Edits to a minibinder against a bacterial SDR family oxidoreductase

The target is a bacterial NAD(P)-dependent oxidoreductase of the SDR family.

Target sequence: MRLDGKVYLLTGGGGPVAAAIAETFAAAGARLALADIHAEAVQERARRLGGLGFGLDLTDYAATEALVREVRGQMGRLDGLIHTVGGFAFGPVRDADPEVYERMFERNVKTLFYAVRAVLPGLLEQKDGFIAGFAAAPAWEGKGPNKALYAAAKSAAATFLRSLDGELEGTDIRVAILYPMGTVDTPDNRNDQPGADPSGWIDPGELAQALLFAASRSRRGRLLELPVFPPR

Starting binder sequence: DDDDDDDDDDDVTVEKEDLEGGRARYTFRFSPNLRVTIEVDPDGEVLRMFLVIDDDDFNDMSAEQTRRLLRRALRRLRRR

The two are predicted to dock like this:
Amino acid sequence: MRLDGKVYLLTGGGGPVAAAIAETFAAAGARLALADIHAEAVQERARRLGGLGFGLDLTDYAATEALVREVRGQMGRLDGLIHTVGGFAFGPVRDADPEVYERMFERNVKTLFYAVRAVLPGLLEQKDGFIAGFAAAPAWEGKGPNKALYAAAKSAAATFLRSLDGELEGTDIRVAILYPMGTVDTPDNRNDQPGADPSGWIDPGELAQALLFAASRSRRGRLLELPVFPPR
Amino acid sequence: DDDDDDDDDDDVTVEKEDLEGGRARYTFRFSPNLRVTIEVDPDGEVLRMFLVIDDDDFNDMSAEQTRRLLRRALRRLRRR
Repeated sequence: MRLDGKVYLLTGGGGPVAAAIAETFAAAGARLALADIHAEAVQERARRLGGLGFGLDLTDYAATEALVREVRGQMGRLDGLIHTVGGFAFGPVRDADPEVYERMFERNVKTLFYAVRAVLPGLLEQKDGFIAGFAAAPAWEGKGPNKALYAAAKSAAATFLRSLDGELEGTDIRVAILYPMGTVDTPDNRNDQPGADPSGWIDPGELAQALLFAASRSRRGRLLELPVFPPR
Repeated sequence: DDDDDDDDDDDVTVEKEDLEGGRARYTFRFSPNLRVTIEVDPDGEVLRMFLVIDDDDFNDMSAEQTRRLLRRALRRLRRR
């Protein structure tokens, strides 16, 4: 599967799942623009992959719009967006402060909307592109006990992307929604869960391969919703 | 009794915020991205407890592992 010379903007680009995506896409011939709030880390990763790194807060729409212009200017094209920014919350609804609601929708929905809104005009002009975002198991299942705000935000993200897909009639722009159906095996998750056995978690390389497959399909091979399950 | 007595607890930062009515909120940060918030009444009894992970691109956690972290935070609160 080849992406030779295509340019992808990868948000959350300093994160460990983004690392697997970036490596997989670069190995397929893609050129990458990585964006993350942690500027030094994302710039170092981008340099190692021969791409560009950008530090910014993706809750700032003007900065996000400027990022897209910069990517198009410096890299000459933009073929897709892979949005990986998110957040997680756990506890009964009674115990959730209102700030948790704001944070879950900010991290999982606002950043997605801003990134999509910034890239979409150019992709519509091209009538070709790729937009991917991440939901989660509670969004796929339609419920998440003790994860109500997280589940609501991830369901909103999924519904937003499904709705966007429905608007793209007459274009070759493809939308993919990945649903990690459990914990992803990352250093952060290992450090946050020291008693857990990560052999039962999702390999981030499998998420990256699913995205590469979705991004490299012909016009006749649209893959919209992809649940990725942990091993048996 | 689940005896997860991990000495890594020394790296957890704790913030206290005094609230109205003699209540207090403690925020335990296990990592830059992971916090547990515990609110107590004036007698130190737990009123609310909640876990948040920020800036993690894919963090869905099992209920059992999440409850383990909540118990670790509660133990630290009670250590004074």

All structures and outcomes here are computed predictions, and none has been measured in a laboratory.

Round 1. R48K+F50M+I53N+A63D is predicted to be beneficial relative to the starting binder. On the binder's fourth strand, Lys48 keeps the arginine's contact with target Asp95 and adds a salt bridge to Asp97. Met50 covers a little less than the phenylalanine but still lies against target Phe90, Gly91, Asp95 and Ala96, while Asn53 preserves a backbone hydrogen bond to Phe88. In the second helix, Asp63 trades contact with target Phe90 for a salt bridge to Lys147. The new charge pairs plausibly help, although no edit is tested alone. All four are carried forward, and this design becomes the reference.

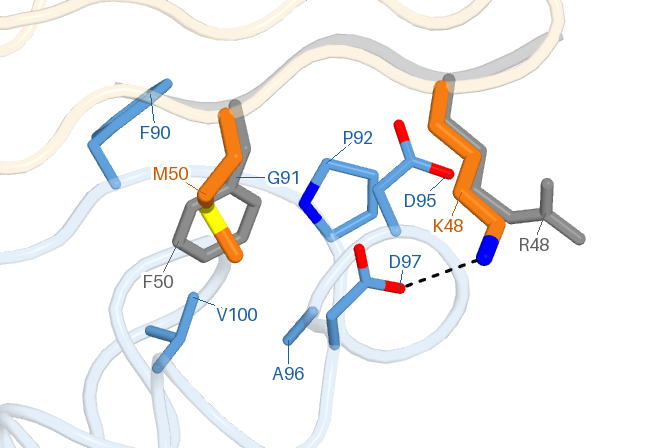
F50M and R48K near target Phe90, Asp95 and Asp97, with old side chains in gray, new ones in orange and target residues in blue. In every panel, a dashed line is a polar contact in that particular model; a bond that most other predictions lack is treated as absent in the text.

Round 2. With M50N+D54W+M61I, the modelled interaction gets much weaker. Polar Asn50 hydrogen-bonds to the backbone of target Asp95 but gives up the methionine's broad contact. In the binder loop after the strand, Trp54 reaches target Gly87 and Met104 but cannot replace the aspartate's salt bridge to Arg103. Ile61 stays against target Phe88 and adds Gln193. The lost packing and charge pairing probably outweigh the additions, and the reference stands.

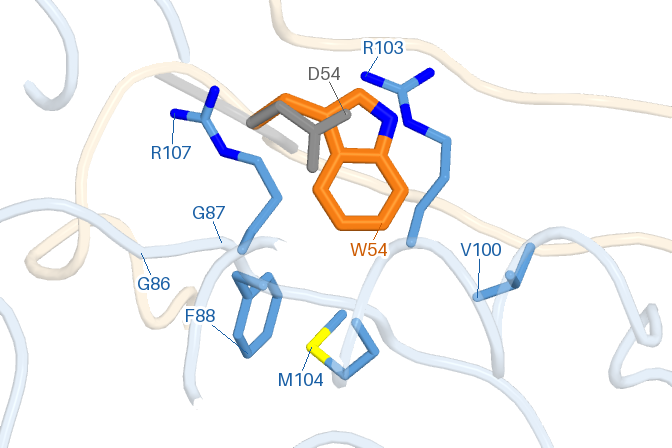
D54W beside target Gly87, Arg103, Met104 and Arg107.

Round 3. L34A+M50V+Q65D comes out behind in the prediction. Short, branched Val50 reaches only target Asp95, again leaving the patch beside Phe90. In the helix, Asp65 exchanges the glutamine's hydrogen bonds to target Asn189 and Gln193 for one to Thr183 and a backbone bond to Gln193. Ala34 loses only a marginal contact with target Asp192. Reduced coverage by binder position 50 is a likely contributor.

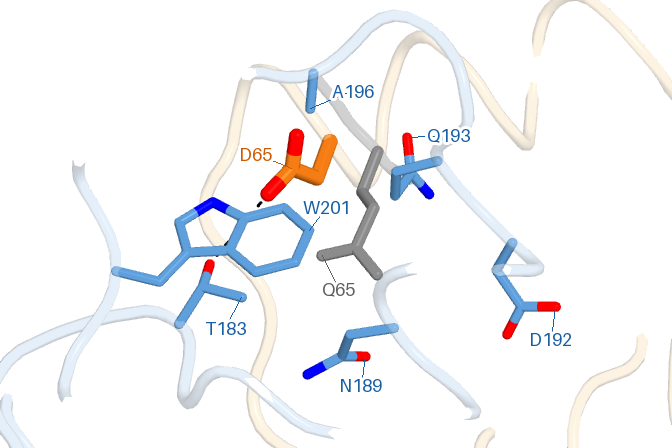
Q65D near target Thr183, Asn189, Asp192 and Gln193.

Round 4. The calculation disfavors L47I+L51E+D55E. Glu51 keeps the strand's backbone pairing with target Phe90, but loses the leucine's contact with Phe88 and puts a charge beside an aromatic ring, which may be costly. Glu55 escapes repulsion from target Asp188 yet only grazes Gly86 to Phe88, and Ile47 remains peripheral. The binder also shifts as a whole, which makes the cause hard to locate.

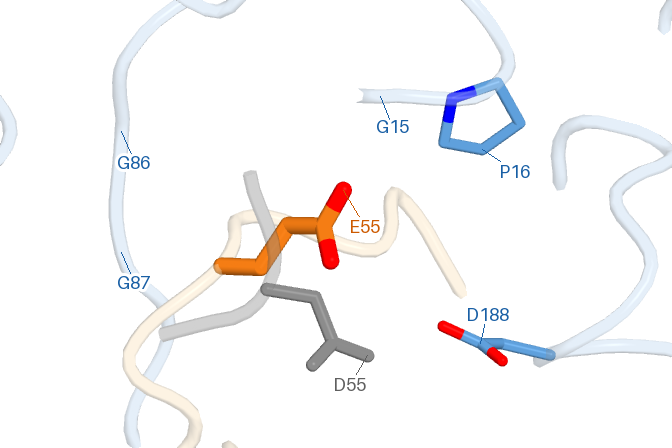
D55E near target Gly86, Gly87 and Asp188.

Round 5. M49E+M50K+D56N+D60A is a far poorer predicted binder. Lys50 forms a salt bridge with target Asp97 and touches Val100, but abandons the methionine's patch. Ala60 loses the loop's salt bridge to target Lys147 and its contact with Tyr150. Asn56 removes a repulsion with target Asp36 while making only faint contacts, and Glu49 retains the backbone bond to Asp95. A new charge pair does not appear to make up for these losses.

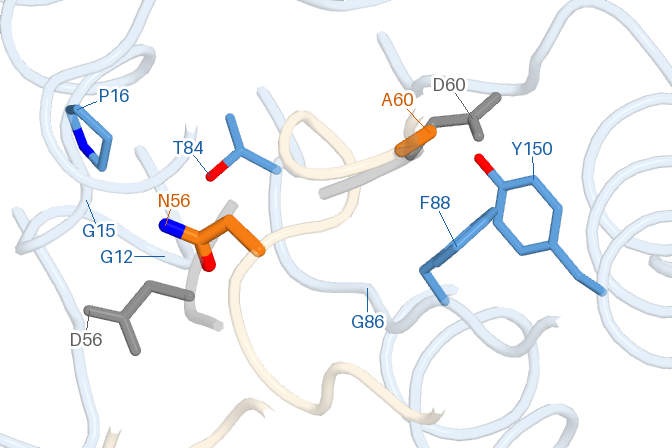
D56N and D60A among target Gly12, Thr84, Gly86, Phe88 and Tyr150.

Round 6. L34F+K48F+R67E+R68F is predicted to be strongly deleterious. The variant cannot be placed reliably on the target, so its contacts are unknown. In the reference, binder Lys48 pairs with target Asp97 and binder Arg67 rests against Phe90, while the other two positions hardly engage. Removing three positive charges from an already acidic binder may hurt near the target's aspartates, but this is conjecture.

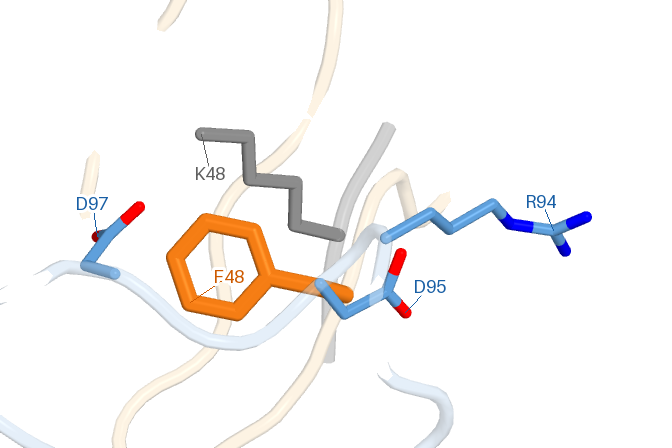
K48F, with the variant laid onto the earlier design's pose, near target Arg94, Asp95 and Asp97.

Round 7. For D1E+M49I+D56Q+D63G, the modelled interaction gets weaker. Gly63 loses the salt bridge to target Lys147, and glycine also tends to destabilize helices. Gln56 leaves target Asp36, finding contacts with Ile37, Val85 and Arg107 and hydrogen bonds to the target's Asp57 and Leu58. Ile49 keeps its backbone bond, and Glu1 makes no lasting contact. The loss at binder position 63 or the rearranged loop could explain the decline.

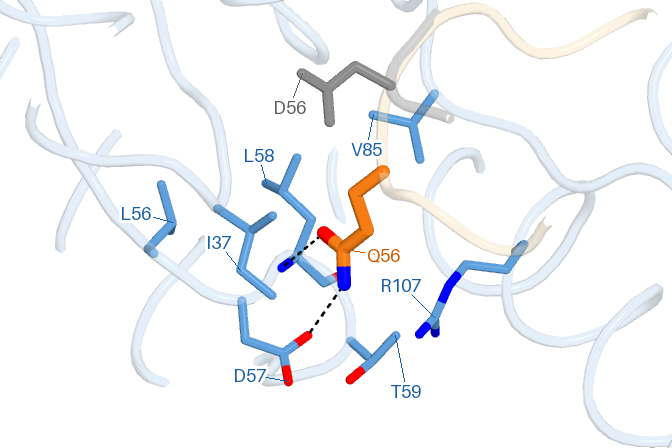
D56Q near target Ile37, Asp57, Leu58, Val85 and Arg107.

Round 8. D54E+D57N+F58I+D60L is predicted to be neutral. Glu54 preserves the salt bridge to target Arg103, and Ile58, like the phenylalanine, meets Phe134 and Pro180. Asn57 loses hydrogen bonds to the backbone of target Val17 and Ala18, while Leu60 gives up Phe88, Tyr150 and the Lys147 salt bridge. The contacts do not explain why these losses cost so little. The round 1 design remains the reference.

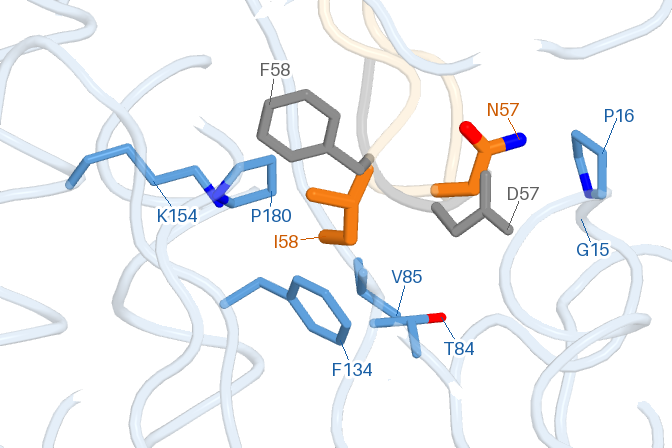
F58I and D57N near target Gly15, Pro16, Thr84, Phe134 and Pro180.

Round 9. L51Y+N59D+D60E+L70H is disfavored by the calculation. Tyr51 touches both target Phe88 and Phe90, but His70 in the helix loses the leucine's hold on Phe90. Asp59 drops a hydrogen bond to the backbone of target Gly86 and sits by Asn189 instead. Glu60 keeps the salt bridge to target Lys147 without contacting Phe88 or Tyr150. Thinner coverage of the target's aromatic residues may be responsible.

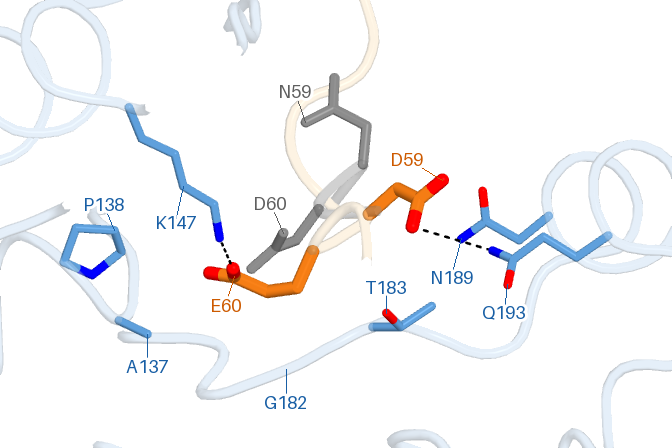
D60E and N59D, with the old binder laid onto the new pose, near target Lys147, Thr183 and Asn189.

Round 10. K48R+N53V+D60E+D63A falls behind the reference in the prediction. Returning to Arg48 and Ala63 removes the salt bridges to target Asp97 and Lys147 gained in round 1, which supports the idea that they help. Val53 maintains the backbone pairing with target Phe88. Glu60 keeps the aspartate's contacts and adds a hydrogen bond to target Tyr150, but the set as a whole still loses.

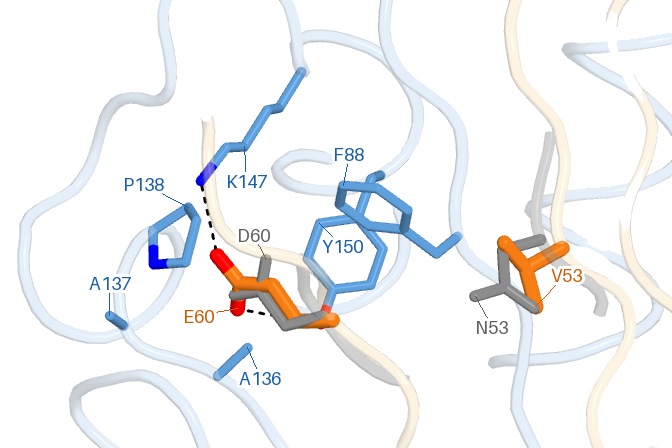
D60E and N53V near target Phe88, Lys147 and Tyr150.

Round 11. V52I+F58G+T66S comes out ahead in the prediction. The slightly larger Ile52 turns a glancing contact with target Val100 into a steady one, and Ser66 stays against Phe90. Gly58 surrenders the phenylalanine's contacts with target Phe134, Ala136, Pro180 and Val184. Meanwhile, binder Asp56 gains a salt bridge to target Arg107, and binder Leu51 gains contact with Phe90. Glycine may let the loop settle more comfortably, though its share cannot be separated from the others. This design becomes the reference.

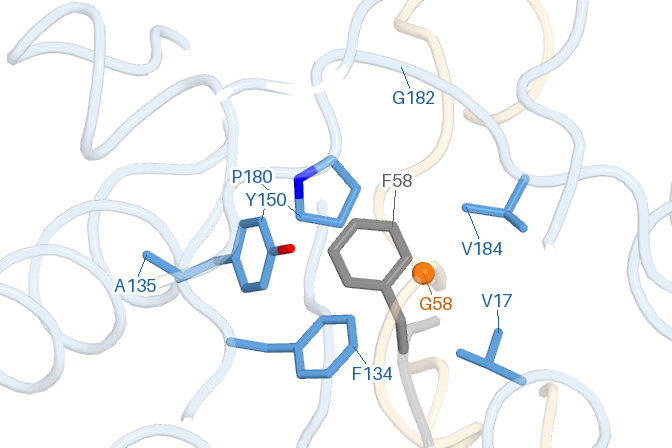
F58G near target Val17, Phe134, Pro180 and Val184.

Round 12. K48A+D56E+S66L+R68E is predicted to be deleterious. Ala48 cannot pair with target Asp97. Glu56 keeps its charge, but the longer side chain moves to target Gly87 and loses the salt bridge to Arg107. Leu66 adds contact with target Phe88, and position 68 stays off the interface. The broken charge pairs are likely costs, along with the loss of binder Asp57's backbone bond to target Thr84.

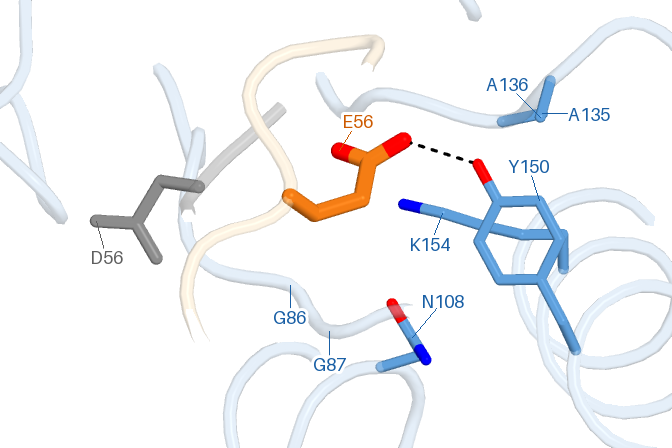
D56E near target Gly86, Gly87, Tyr150 and Lys154.

Round 13. D4Y+L51I+G58L+S66M gives a poorer predicted binder. Leu58 regains target Phe134 and Pro180, and Met66 spreads across Phe88, Phe90 and Lys147. However, Ile51 loses target Phe88, binder Met50 and Ile52 lose Val100, and binder Asp57 again loses its backbone bond to Thr84. Tyr4 makes no lasting contact. The added bulk may displace the strand and loop from more useful positions.

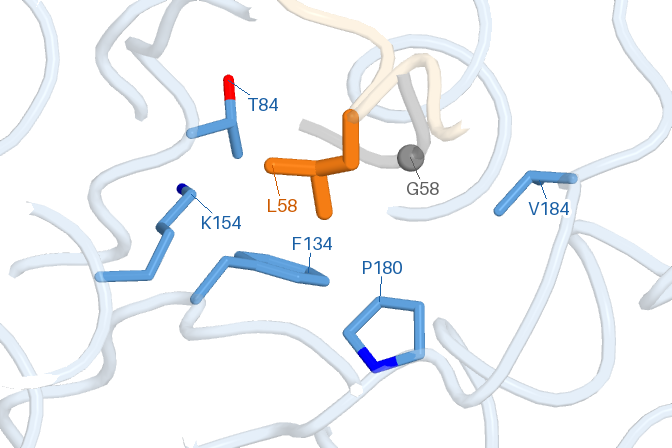
G58L near target Thr84, Phe134, Pro180 and Val184.

Round 14. R25K+G58R+D63I leaves the modelled interaction about as strong as before. Arg58 forms salt bridges with target Asp188 and Asp192, while Ile63 keeps Phe90 but gives up Lys147. On the second strand, Lys25 pairs with target Glu99 where the arginine paired with Asp97. Gains and losses may cancel, and the salt bridge from binder position 63 appears dispensable in this setting. The round 11 design remains the reference.

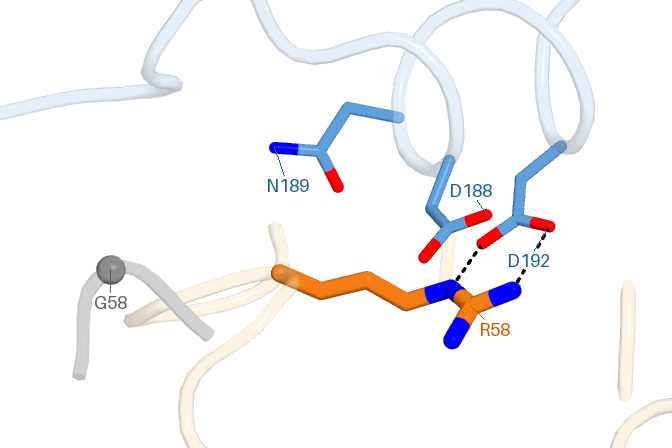
G58R, with the old binder laid onto the new pose, near target Asp188, Asn189 and Asp192.

Round 15. The calculation favors R35Y+D57V+D60E+M61L. On the third strand, Tyr35 replaces a repulsion between the arginine and target Arg103 with a hydrogen bond. Val57 gives up a salt bridge to target Lys154 but keeps Thr84 and Phe134 and adds Val17, a largely nonpolar site suited to valine. Glu60 reaches target Lys147 and hydrogen-bonds to Tyr150, while Leu61 stays against Phe88. D60E also appears in two losing sets, so its value may depend on the accompanying edits. All four are carried forward.

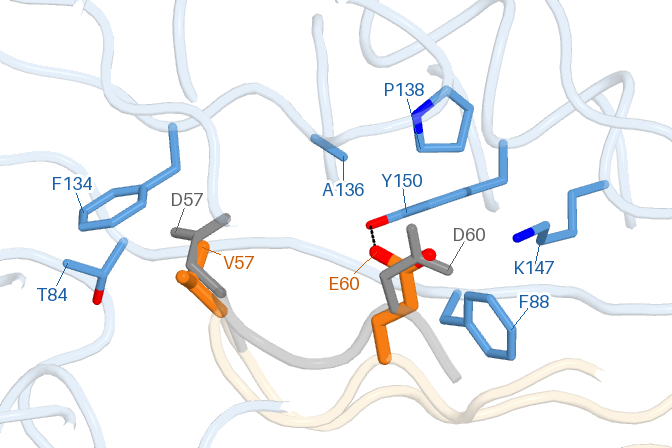
D57V and D60E near target Thr84, Phe88, Phe134, Lys147 and Tyr150.

The best design overall combines the edits of rounds 1, 11 and 15. It is a far better predicted binder than the starting design, and its interface is modelled with confidence.

Final binder sequence: DDDDDDDDDDDVTVEKEDLEGGRARYTFRFSPNLYVTIEVDPDGEVLKMMLINDDDVGNELSDEQSRRLLRRALRRLRRR

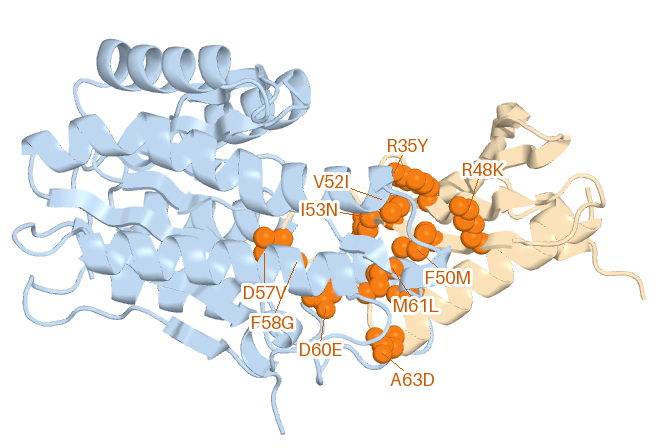
The whole final complex, with the target in pale blue, the binder in pale orange and side chains that differ from the start as orange spheres.

The predictions favor a binder strand that pairs its backbone, through positions 49, 51 and 53, with target Asp95, Phe90 and Phe88. Nonpolar Met50, Leu51 and Ile52 on that strand cover the surface from target Phe88 to Val100, and binder Ser66, Arg67 and Leu70 meet Phe90 from the helix. Around this core, the favored charges complement the target: binder Lys48 at Asp97, binder Asp54 and Asp56 at Arg103 and Arg107, and binder Glu60 and Asp63 at Lys147. Neutral Tyr35 on the binder suits target Arg103, and binder Val57 suits the site at Val17 and Phe134. Position 58 takes glycine in the best design, although larger residues occur in neutral sets.

Because every edit comes in company, the cautions are also inferences. The predictions disfavor sets that put a short or polar residue at binder position 50, replace Lys48, Leu51 or Asp56, put tryptophan at 54, or add bulk at 66. Extra contacts tend not to pay when they come at the expense of the strand's packing or the charge pairs around it.